# Substitutions in a nanobody against a DUF6314 protein

The target is a DUF6314 domain-containing protein from Pseudonocardiaceae.

Target sequence: MQYWPVPDLAAYFGGAWRLDREIRTADGDPAGEVTGTATFTEAGGVLVYHEEGELRLGGYTGPVTRTLHYRPAGPGRAAVHFDHGGFFHDLDLRTGHWTADHPCRADFYRGEYCVTGAARWRQEWAVRGPAKDHVIVSRFTR

Starting nanobody, numbered sequentially rather than by an antibody scheme: DVQLQESGGGLVQAGGSLRLSCAASGSIDSFFLVGWWRQAPGKEREFVARIGLMNNIRLADSVKGRFTISIDSAENTLALQMNRLKPEDTAVYYCFAVGSKLYWGQGTQVTVSS

Here is the predicted structure of the unmutated complex.
């Protein structure tokens, strides 16, 4: 598998994407899904990520939204923050592939970005904790 | 099967506060989502608040700024702190949790007098 280098985050990500997300248990069984859209919008030198979708998880159905700020840190690089300002993870997609870590209370989140084409990329987040073990895969296409 | 049990409901004057708790038979931290719904007499159930993956919190617009949702891992409980209560907050409050399926508690009555 060869990755698609992204030396200019705004040029690659800018605009709208279809979002297809899958939530799996540690055993690999499907647990839930999100379908929706995500957009990246340049505002004030920041690339603002916003997603809107419908979550279906174990009989629960409801809307979901999320906003993240990708603050530029050089070619292909960003510091990713939550909309309330807290740091989430760093990012370097100059090779089109990146792994990142985010500790959260007693849980540990390990993320992977894979850019696989001009209009296709995904994230995978493995969540590990004393009482938690699952994987979230988010696929973006346009 | 998971069993959920709410507590902390009761009668309170408008402007007052209550704290609801939800205990789970398994670890509260093991669920993908945990939260609260409510149902007033003669009305449809209404979303109140949830905590999801990566500690993503969502509150209904009608309770933002007044209600706080949290997990107490040491007590193994989900909590709903309700401040500045209004008569329209009167309802049966249900804890819910999403794991392999959607689980509901039995409900606890909250009554806010004017």
């Amino acid at each position: 598998m060869q990755y698609w280098p992204v030396p200019d985050l705004a040029a690659y990500f800018g605009g709208a994407w279809r979002l297809d997300r899958e939530i799996r248990t540690a055993d690999g069984d499907p647990a839930g899904e999100v379908t929706g859209t995500a957009t990246f919008t340049e505002a004030g030198g920041v690339l603002v990520y916003h997603e809107e979708g419908e979550l279906r998880l174990g009989g629960y159905t409801g809307p979901v939204t999320r906003t993240l700020h990708y603050r530029p840190a050089g070619p292909g690089r960003a510091a990713v923050h939550f909309d309330h300002g807290g740091f989430f993870h760093d990012l370097d997609l100059r090779t089109g592939h990146w792994t990142a870590d985010h500790p959260c209370r007693a849980d540990f989140y390990r993320g992977e970005y894979c850019v696989t084409g001009a209009a296709r990329w995904r994230q995978e987040w493995a969540v590990r904790g004393p009482a938690k073990d699952h994987v979230i895969v988010s696929r973006f296409t346009r | 099967d998971v069993q959920l049990q709410e507590s902390g409901g009761g009668l309170v004057q408008a402007g007052g506060s209550l704290r609801l708790s939800c205990a789970a038979s398994g670890s509260i931290d093991s669920f993908f989502l945990v939260g609260w719904w409510r149902q007033a007499p003669g009305k449809e159930r209404e979303f109140v608040a949830r905590i999801g993956l990566m500690n993503n919190i969502r509150l209904a617009d009608s309770v933002k700024g007044r209600f706080t949702i949290s997990i107490d891992s040491a007590e193994n409980t989900l909590a709903l702190q309700m401040n500045r209560l209004k008569p329209e907050d009167t309802a049966v409050y249900y804890c819910f949790a999403v794991g392999s399926k959607l689980y509901w508690g039995q409900g606890t009555q909250v009554t806010v007098s004017s």

All structures and effects on binding are computed, not measured, and reflect how a structure prediction model judges the interface.

## N55D

N55D leaves the nanobody about as likely to bind, by the model. In CDR2, Asn55 hydrogen-bonds to target Arg105, whereas aspartate forms a salt bridge with it and touches target Cys104. The charge pair may only repay the cost of shedding water. The starting design remains the parent, the best design so far.

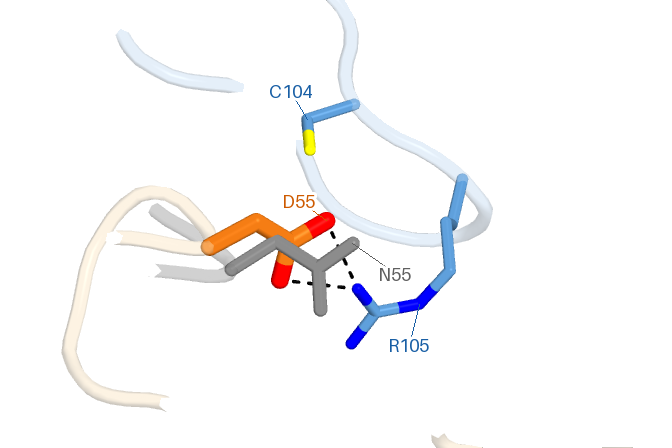
N55D near Cys104 and Arg105, with the old side chain gray, the new one orange and target residues blue. In every panel, a dashed line is a polar contact in that particular model; the description keeps to bonds found in a majority of the models.

## L102G

With L102G, binding is predicted to be less likely. Leu102 in CDR3 rests against target Gly59 and Tyr60 and shares a backbone hydrogen bond with Gly58. The model cannot place the variant reliably. Glycine removes the side chain and may loosen the backbone, so the parent keeps leucine.

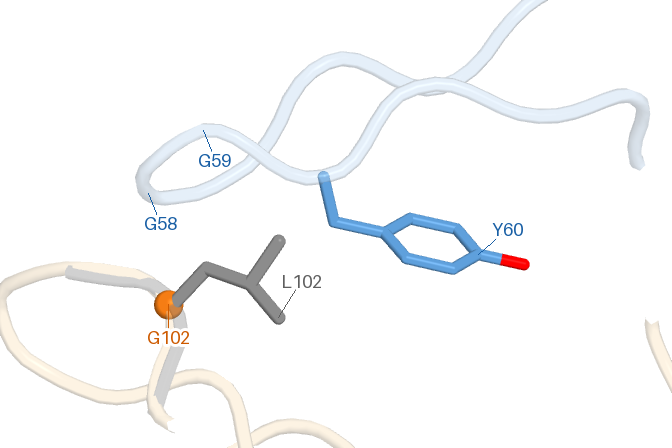
L102G laid onto the parent's pose, beside target Gly58, Gly59 and Tyr60.

## G99Y

The model finds G99Y more likely to bind. Gly99 in CDR3 only grazes target Gly58, while tyrosine reaches target Thr25. CDR2 also adjusts: Arg50 and Asn56 gain hydrogen bonds to the target backbone at Pro63 and Thr65, respectively, Arg58 meets Pro63, and Met54 leaves target Trp125. The benefit may come from both the ring and this wider adjustment. The variant becomes the parent.

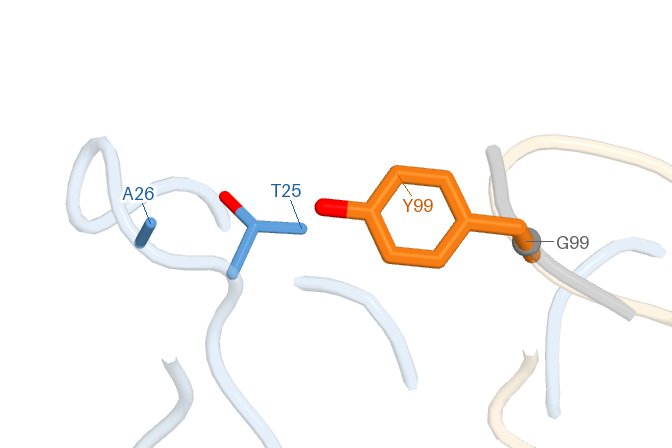
G99Y with target Thr25 and Ala26.

## F32W

F32W lowers the predicted chance of binding. Either ring at this CDR1 position contacts target Ile23, Thr25, Ala31, Leu57 and His134, and binder Asp29 even gains a backbone hydrogen bond to target Lys132. The contacts do not explain the loss, though the larger ring may fit less comfortably. Phe32 stays.

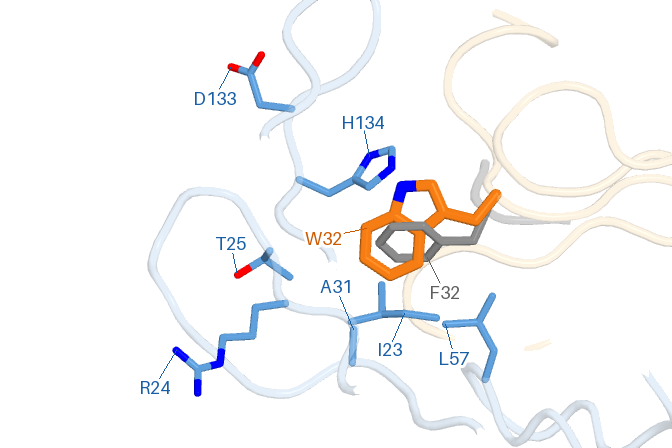
F32W among target Ile23, Thr25, Ala31, Leu57 and His134.

## S27V

S27V makes no clear difference to the prediction. Ser27 in CDR1 skims target Ala131, and valine settles against it. So small a nonpolar contact seems to add little, and the parent is unchanged.

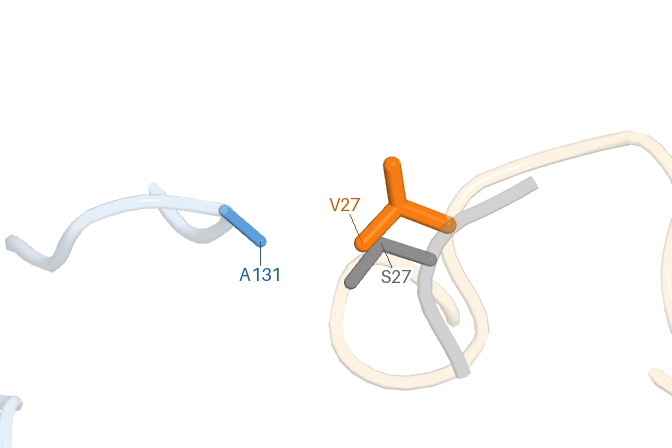
S27V beside target Ala131.

## S27W/L33M/M54Y/K101T

Together, S27W/L33M/M54Y/K101T make binding far less likely in the model. In the parent, Ser27 and Lys101 hardly reach the target. Leu33, however, sits against target Leu55, Leu57 and Tyr60, and Met54 against target Phe88 and Tyr109. The variant has no dependable predicted arrangement. Disturbed hydrophobic packing is plausible, but no single substitution can be blamed, and none is kept.

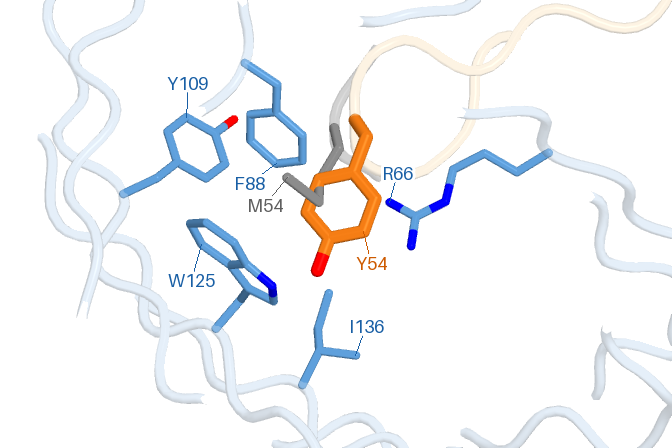
M54Y with target Arg66, Phe88, Tyr109, Trp125 and Ile136.

## D29E

Predicted binding holds steady with D29E. The binder's Asp29, in CDR1, brushes target Ala131 and Lys132. The longer glutamate comes near the like-charged target Asp107, while binder Met54 picks up contact with target Arg66. These effects may be small or may cancel, and the substitution is not retained.

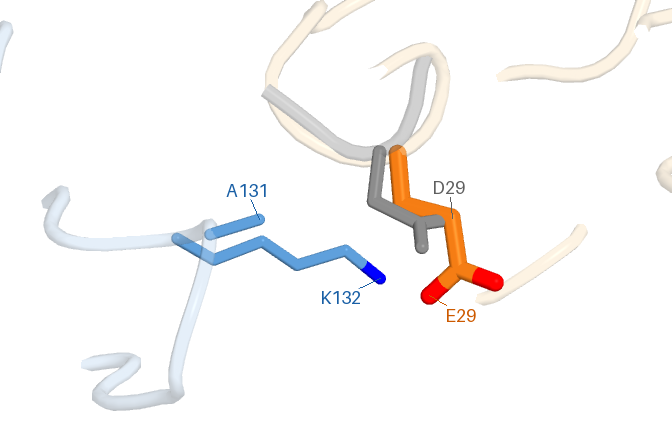
D29E near target Ala131 and Lys132.

## L33H

L33H is far less likely to bind, by the model. It replaces the CDR1 leucine that lies against target Leu55, Leu57 and Tyr60, and the nanobody's placement becomes uncertain. A polar, flat imidazole is probably a poor match for this hydrophobic patch. The parent keeps Leu33.

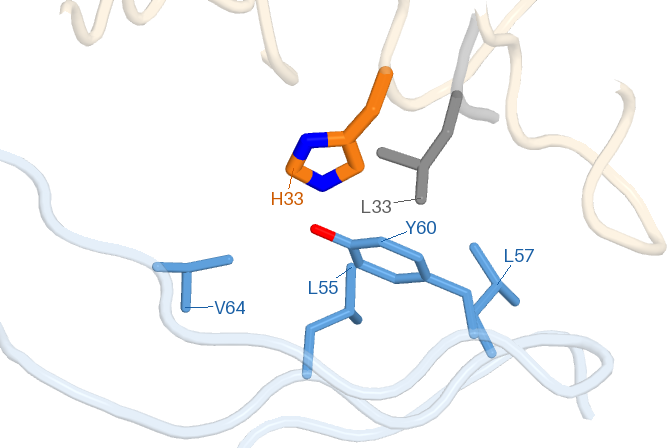
L33H with target Leu55, Leu57, Tyr60 and Val64.

## G52L

G52L makes the nanobody far more likely to bind, according to the model. Gly52 in CDR2 has no consistent target contact, whereas leucine reaches target Leu55 and Val64. Binder Leu33 gives up its own contact with Leu55. The new side chain appears to fill empty space over a hydrophobic surface, and this variant becomes the parent.

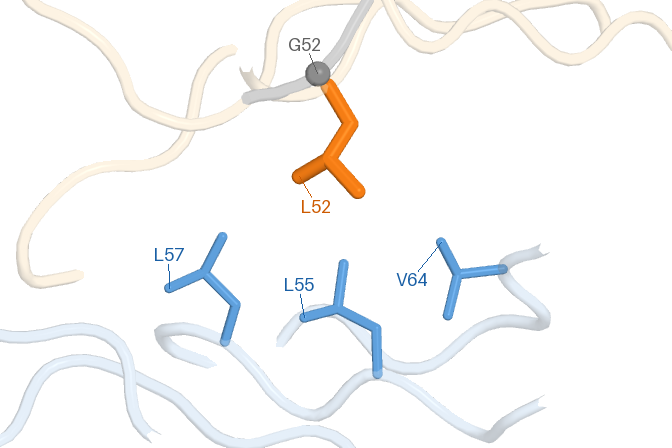
G52L with target Leu55, Leu57 and Val64.

## N55D/F96Y/S100K/L102Q

The combination N55D/F96Y/S100K/L102Q raises the predicted likelihood of binding. Asn55 scarcely meets target Arg66, but Asp55 forms a salt bridge with it. In CDR3, Lys100 trades serine's faint contact with target Gly58 for packing on Thr25 and a salt bridge to target Asp29. Tyr96 keeps phenylalanine's contact with target Tyr60, while Gln102 preserves the backbone bond to target Gly58 and adds contact with Gly59.

Elsewhere, binder Trp37, Phe47 and Arg50 gather against Tyr60. Binder Leu53 loses target Ile23, and Met54 loses target Phe88 and Tyr109. Complementary charges and better burial of Tyr60 could explain the gain, but the credit cannot be divided, and N55D alone is neutral in the starting design. All four substitutions pass into the new parent.

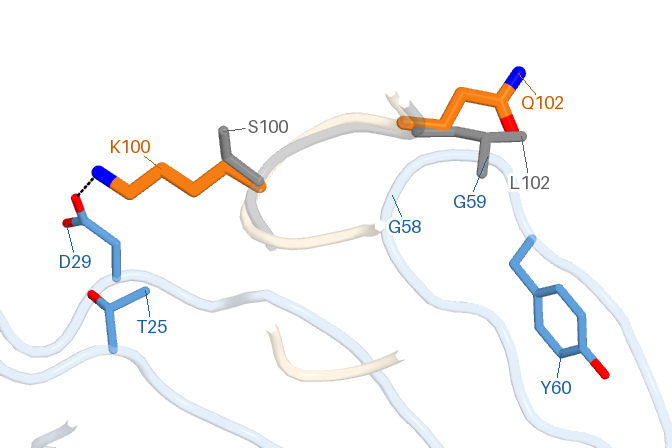
L102Q and S100K with target Thr25, Asp29, Gly58, Gly59 and Tyr60.

## S30F

The model rates S30F about level with the parent. Ser30 in CDR1 lies against target Ala131, which the bulkier phenylalanine only grazes. The ring apparently finds nothing to cover, and serine stays.

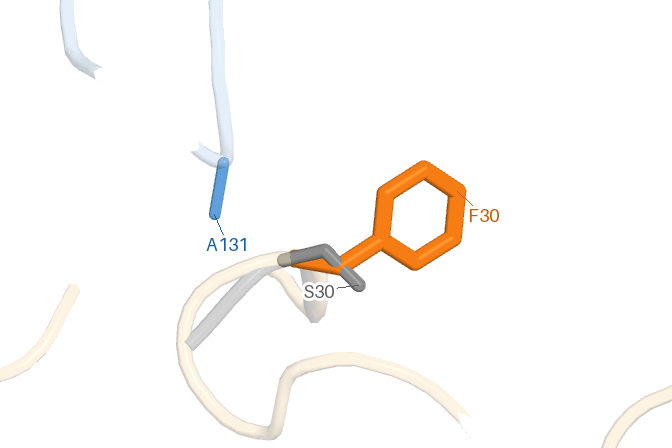
S30F beside target Ala131.

## D29E/S30N/N56Q/Q102D

Binding is less likely with D29E/S30N/N56Q/Q102D, by the model. In CDR1, Glu29 approaches the negative target Asp107, and Asn30 loosens the contact with target Ala131. Gln56 loses asparagine's hydrogen bond to the target's Thr65 backbone. Asp102 bonds to the backbone of target Gly59 instead of Gly58.

Binder Tyr96 gains a hydrogen bond to the backbone of target Tyr60, but binder Asp55 loses its salt bridge and Val98 leaves target Gly58. The losses seem to outweigh the gains, though no substitution can be singled out. The parent stands.

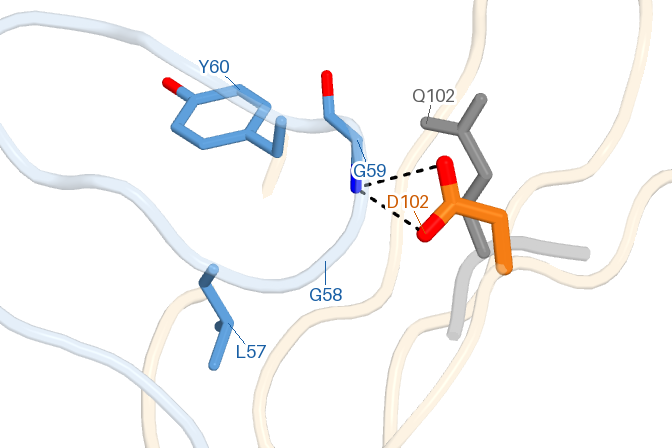
Q102D with target Leu57, Gly58, Gly59 and Tyr60.

## S27Y

S27Y leaves the computed chance of binding essentially unchanged. Like valine before it, tyrosine firms up serine's glancing contact with target Ala131 to no evident benefit, which suggests a peripheral position. It is not carried forward.

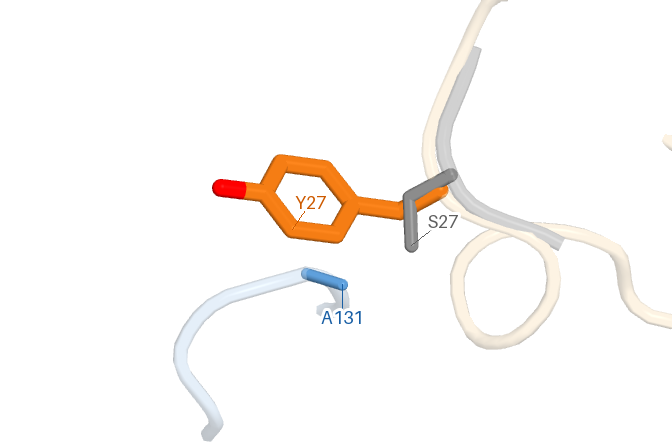
S27Y beside target Ala131.

## K101I

With K101I, the model sees binding as about equally likely. Both lysine and isoleucine at this CDR3 position merely brush target Gly58, so neither charge nor hydrophobicity appears to matter much here. Lys101 remains.

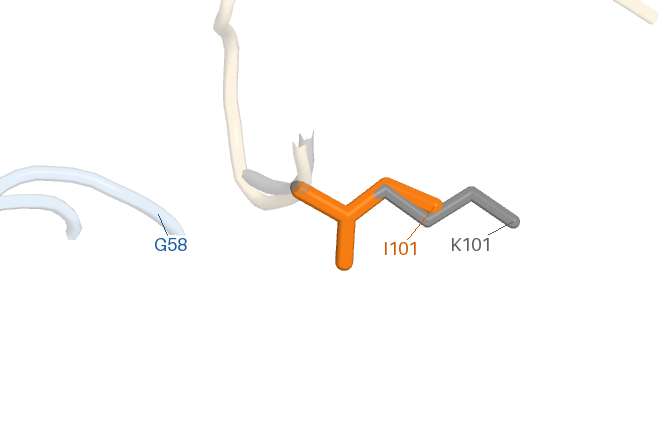
K101I near target Gly58.

## L53F

L53F is predicted to be about as likely to bind as the parent. Phenylalanine keeps this CDR2 leucine's contacts with target His134 and Ile136 and adds Ile23. In CDR1, Asp29 and Phe31 gain backbone hydrogen bonds to target Lys132, while Phe32 gains Lys132 and loses target Thr25. Added contacts need not improve an interface, and the parent keeps leucine.

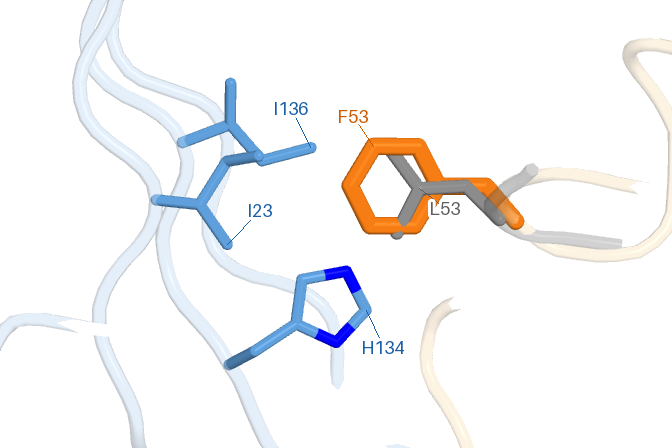
L53F with target Ile23, His134 and Ile136.

## R58N

R58N makes binding far less likely, in the model's estimate. Arg58 in CDR2 lies against target Pro63, while the shorter asparagine only skims Val64 and Thr65. Binder Phe47 and Arg50 stop packing against target Tyr60, and the salt bridge from Asp55 to target Arg66 breaks.

New contacts do not compensate: binder Asp29 pairs with target Arg105 and bonds to Lys132, and binder Leu53 regains target Ile23. The long arginine may help hold this side of the nanobody in position, and it stays.

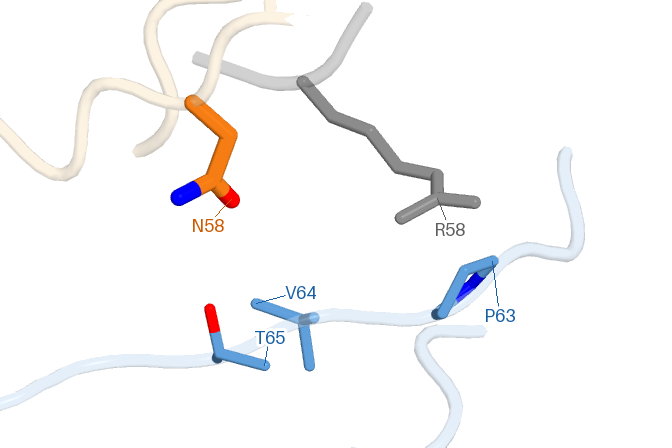
R58N with target Pro63, Val64 and Thr65.

## K100N

The predicted likelihood of binding hardly moves with K100N. Asparagine gives up lysine's packing on target Thr25 and its salt bridge to target Asp29, leaving a faint contact with Gly58. That bridge therefore looks dispensable, perhaps because it is exposed to water. The parent retains Lys100.

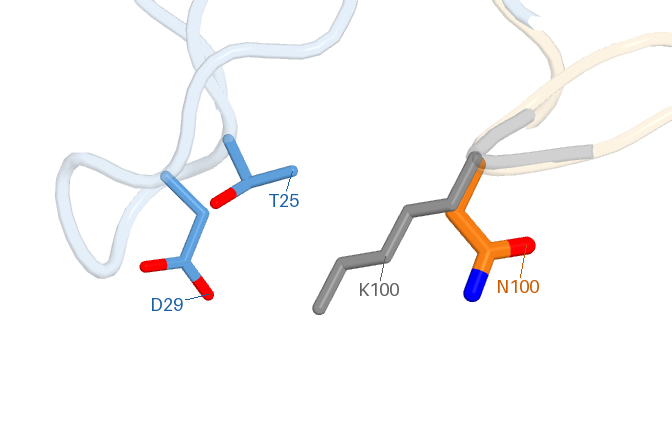
K100N near target Thr25 and Asp29.

## L33T

By the model, L33T is far less likely to bind. Leu33 rests on target Leu57 and Tyr60, but the shorter, more polar threonine scarcely reaches Leu57. Binder Phe47 and Arg50 also lose their packing against Tyr60, and a new hydrogen bond from Gln102 to the target's Gly59 backbone does not make up for it. As with histidine, the likely cause is the loss of a well-fitted hydrophobic side chain. Leucine is kept.

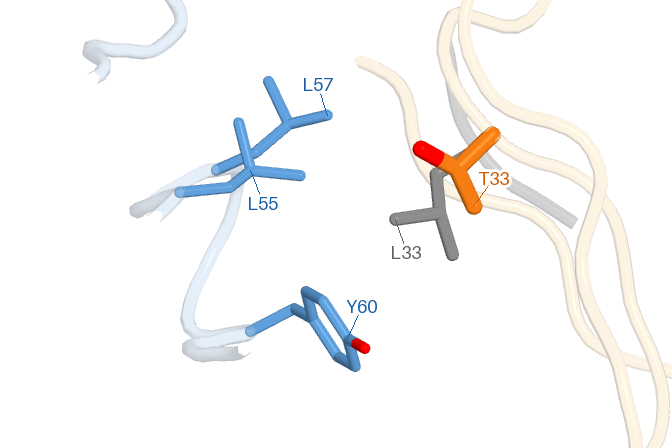
L33T with target Leu55, Leu57 and Tyr60.

## What this target wants from a binder

The best design carries G52L/N55D/F96Y/G99Y/S100K/L102Q. The model places it confidently and finds it far more likely to bind than the starting nanobody.

Final sequence: DVQLQESGGGLVQAGGSLRLSCAASGSIDSFFLVGWWRQAPGKEREFVARILLMDNIRLADSVKGRFTISIDSAENTLALQMNRLKPEDTAVYYCYAVYKKQYWGQGTQVTVSS

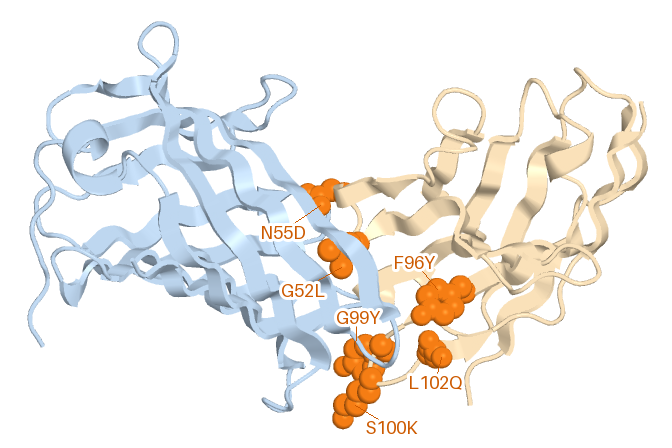
The final complex, with the target pale blue, the binder pale orange and side chains that differ from the start as orange spheres.

The predictions favor hydrophobic cover over target Leu55, Leu57 and Tyr60. Binder Leu33 and Leu52 have the strongest support, with Trp37, Phe47, Arg50 and Tyr96 also surrounding Tyr60. On the neighboring surface around target Thr25, they prefer phenylalanine to tryptophan at binder position 32, and tyrosine to glycine at 99.

Along target Pro63 to Arg66, the predictions favor the long arginine at binder position 58. The hydrogen bond from Asn56 and the salt bridge from Asp55 may help, though neither is shown to do so alone. The same holds for the backbone bond to target Gly58, which both leucine and glutamine support at binder position 102.

The substitutions tried singly at binder positions 27, 29, 30, 53, 100 and 101 make little predicted difference. The model disfavors polar residues at 33, shortening Arg58 to asparagine, a larger ring at 32 and glycine at 102.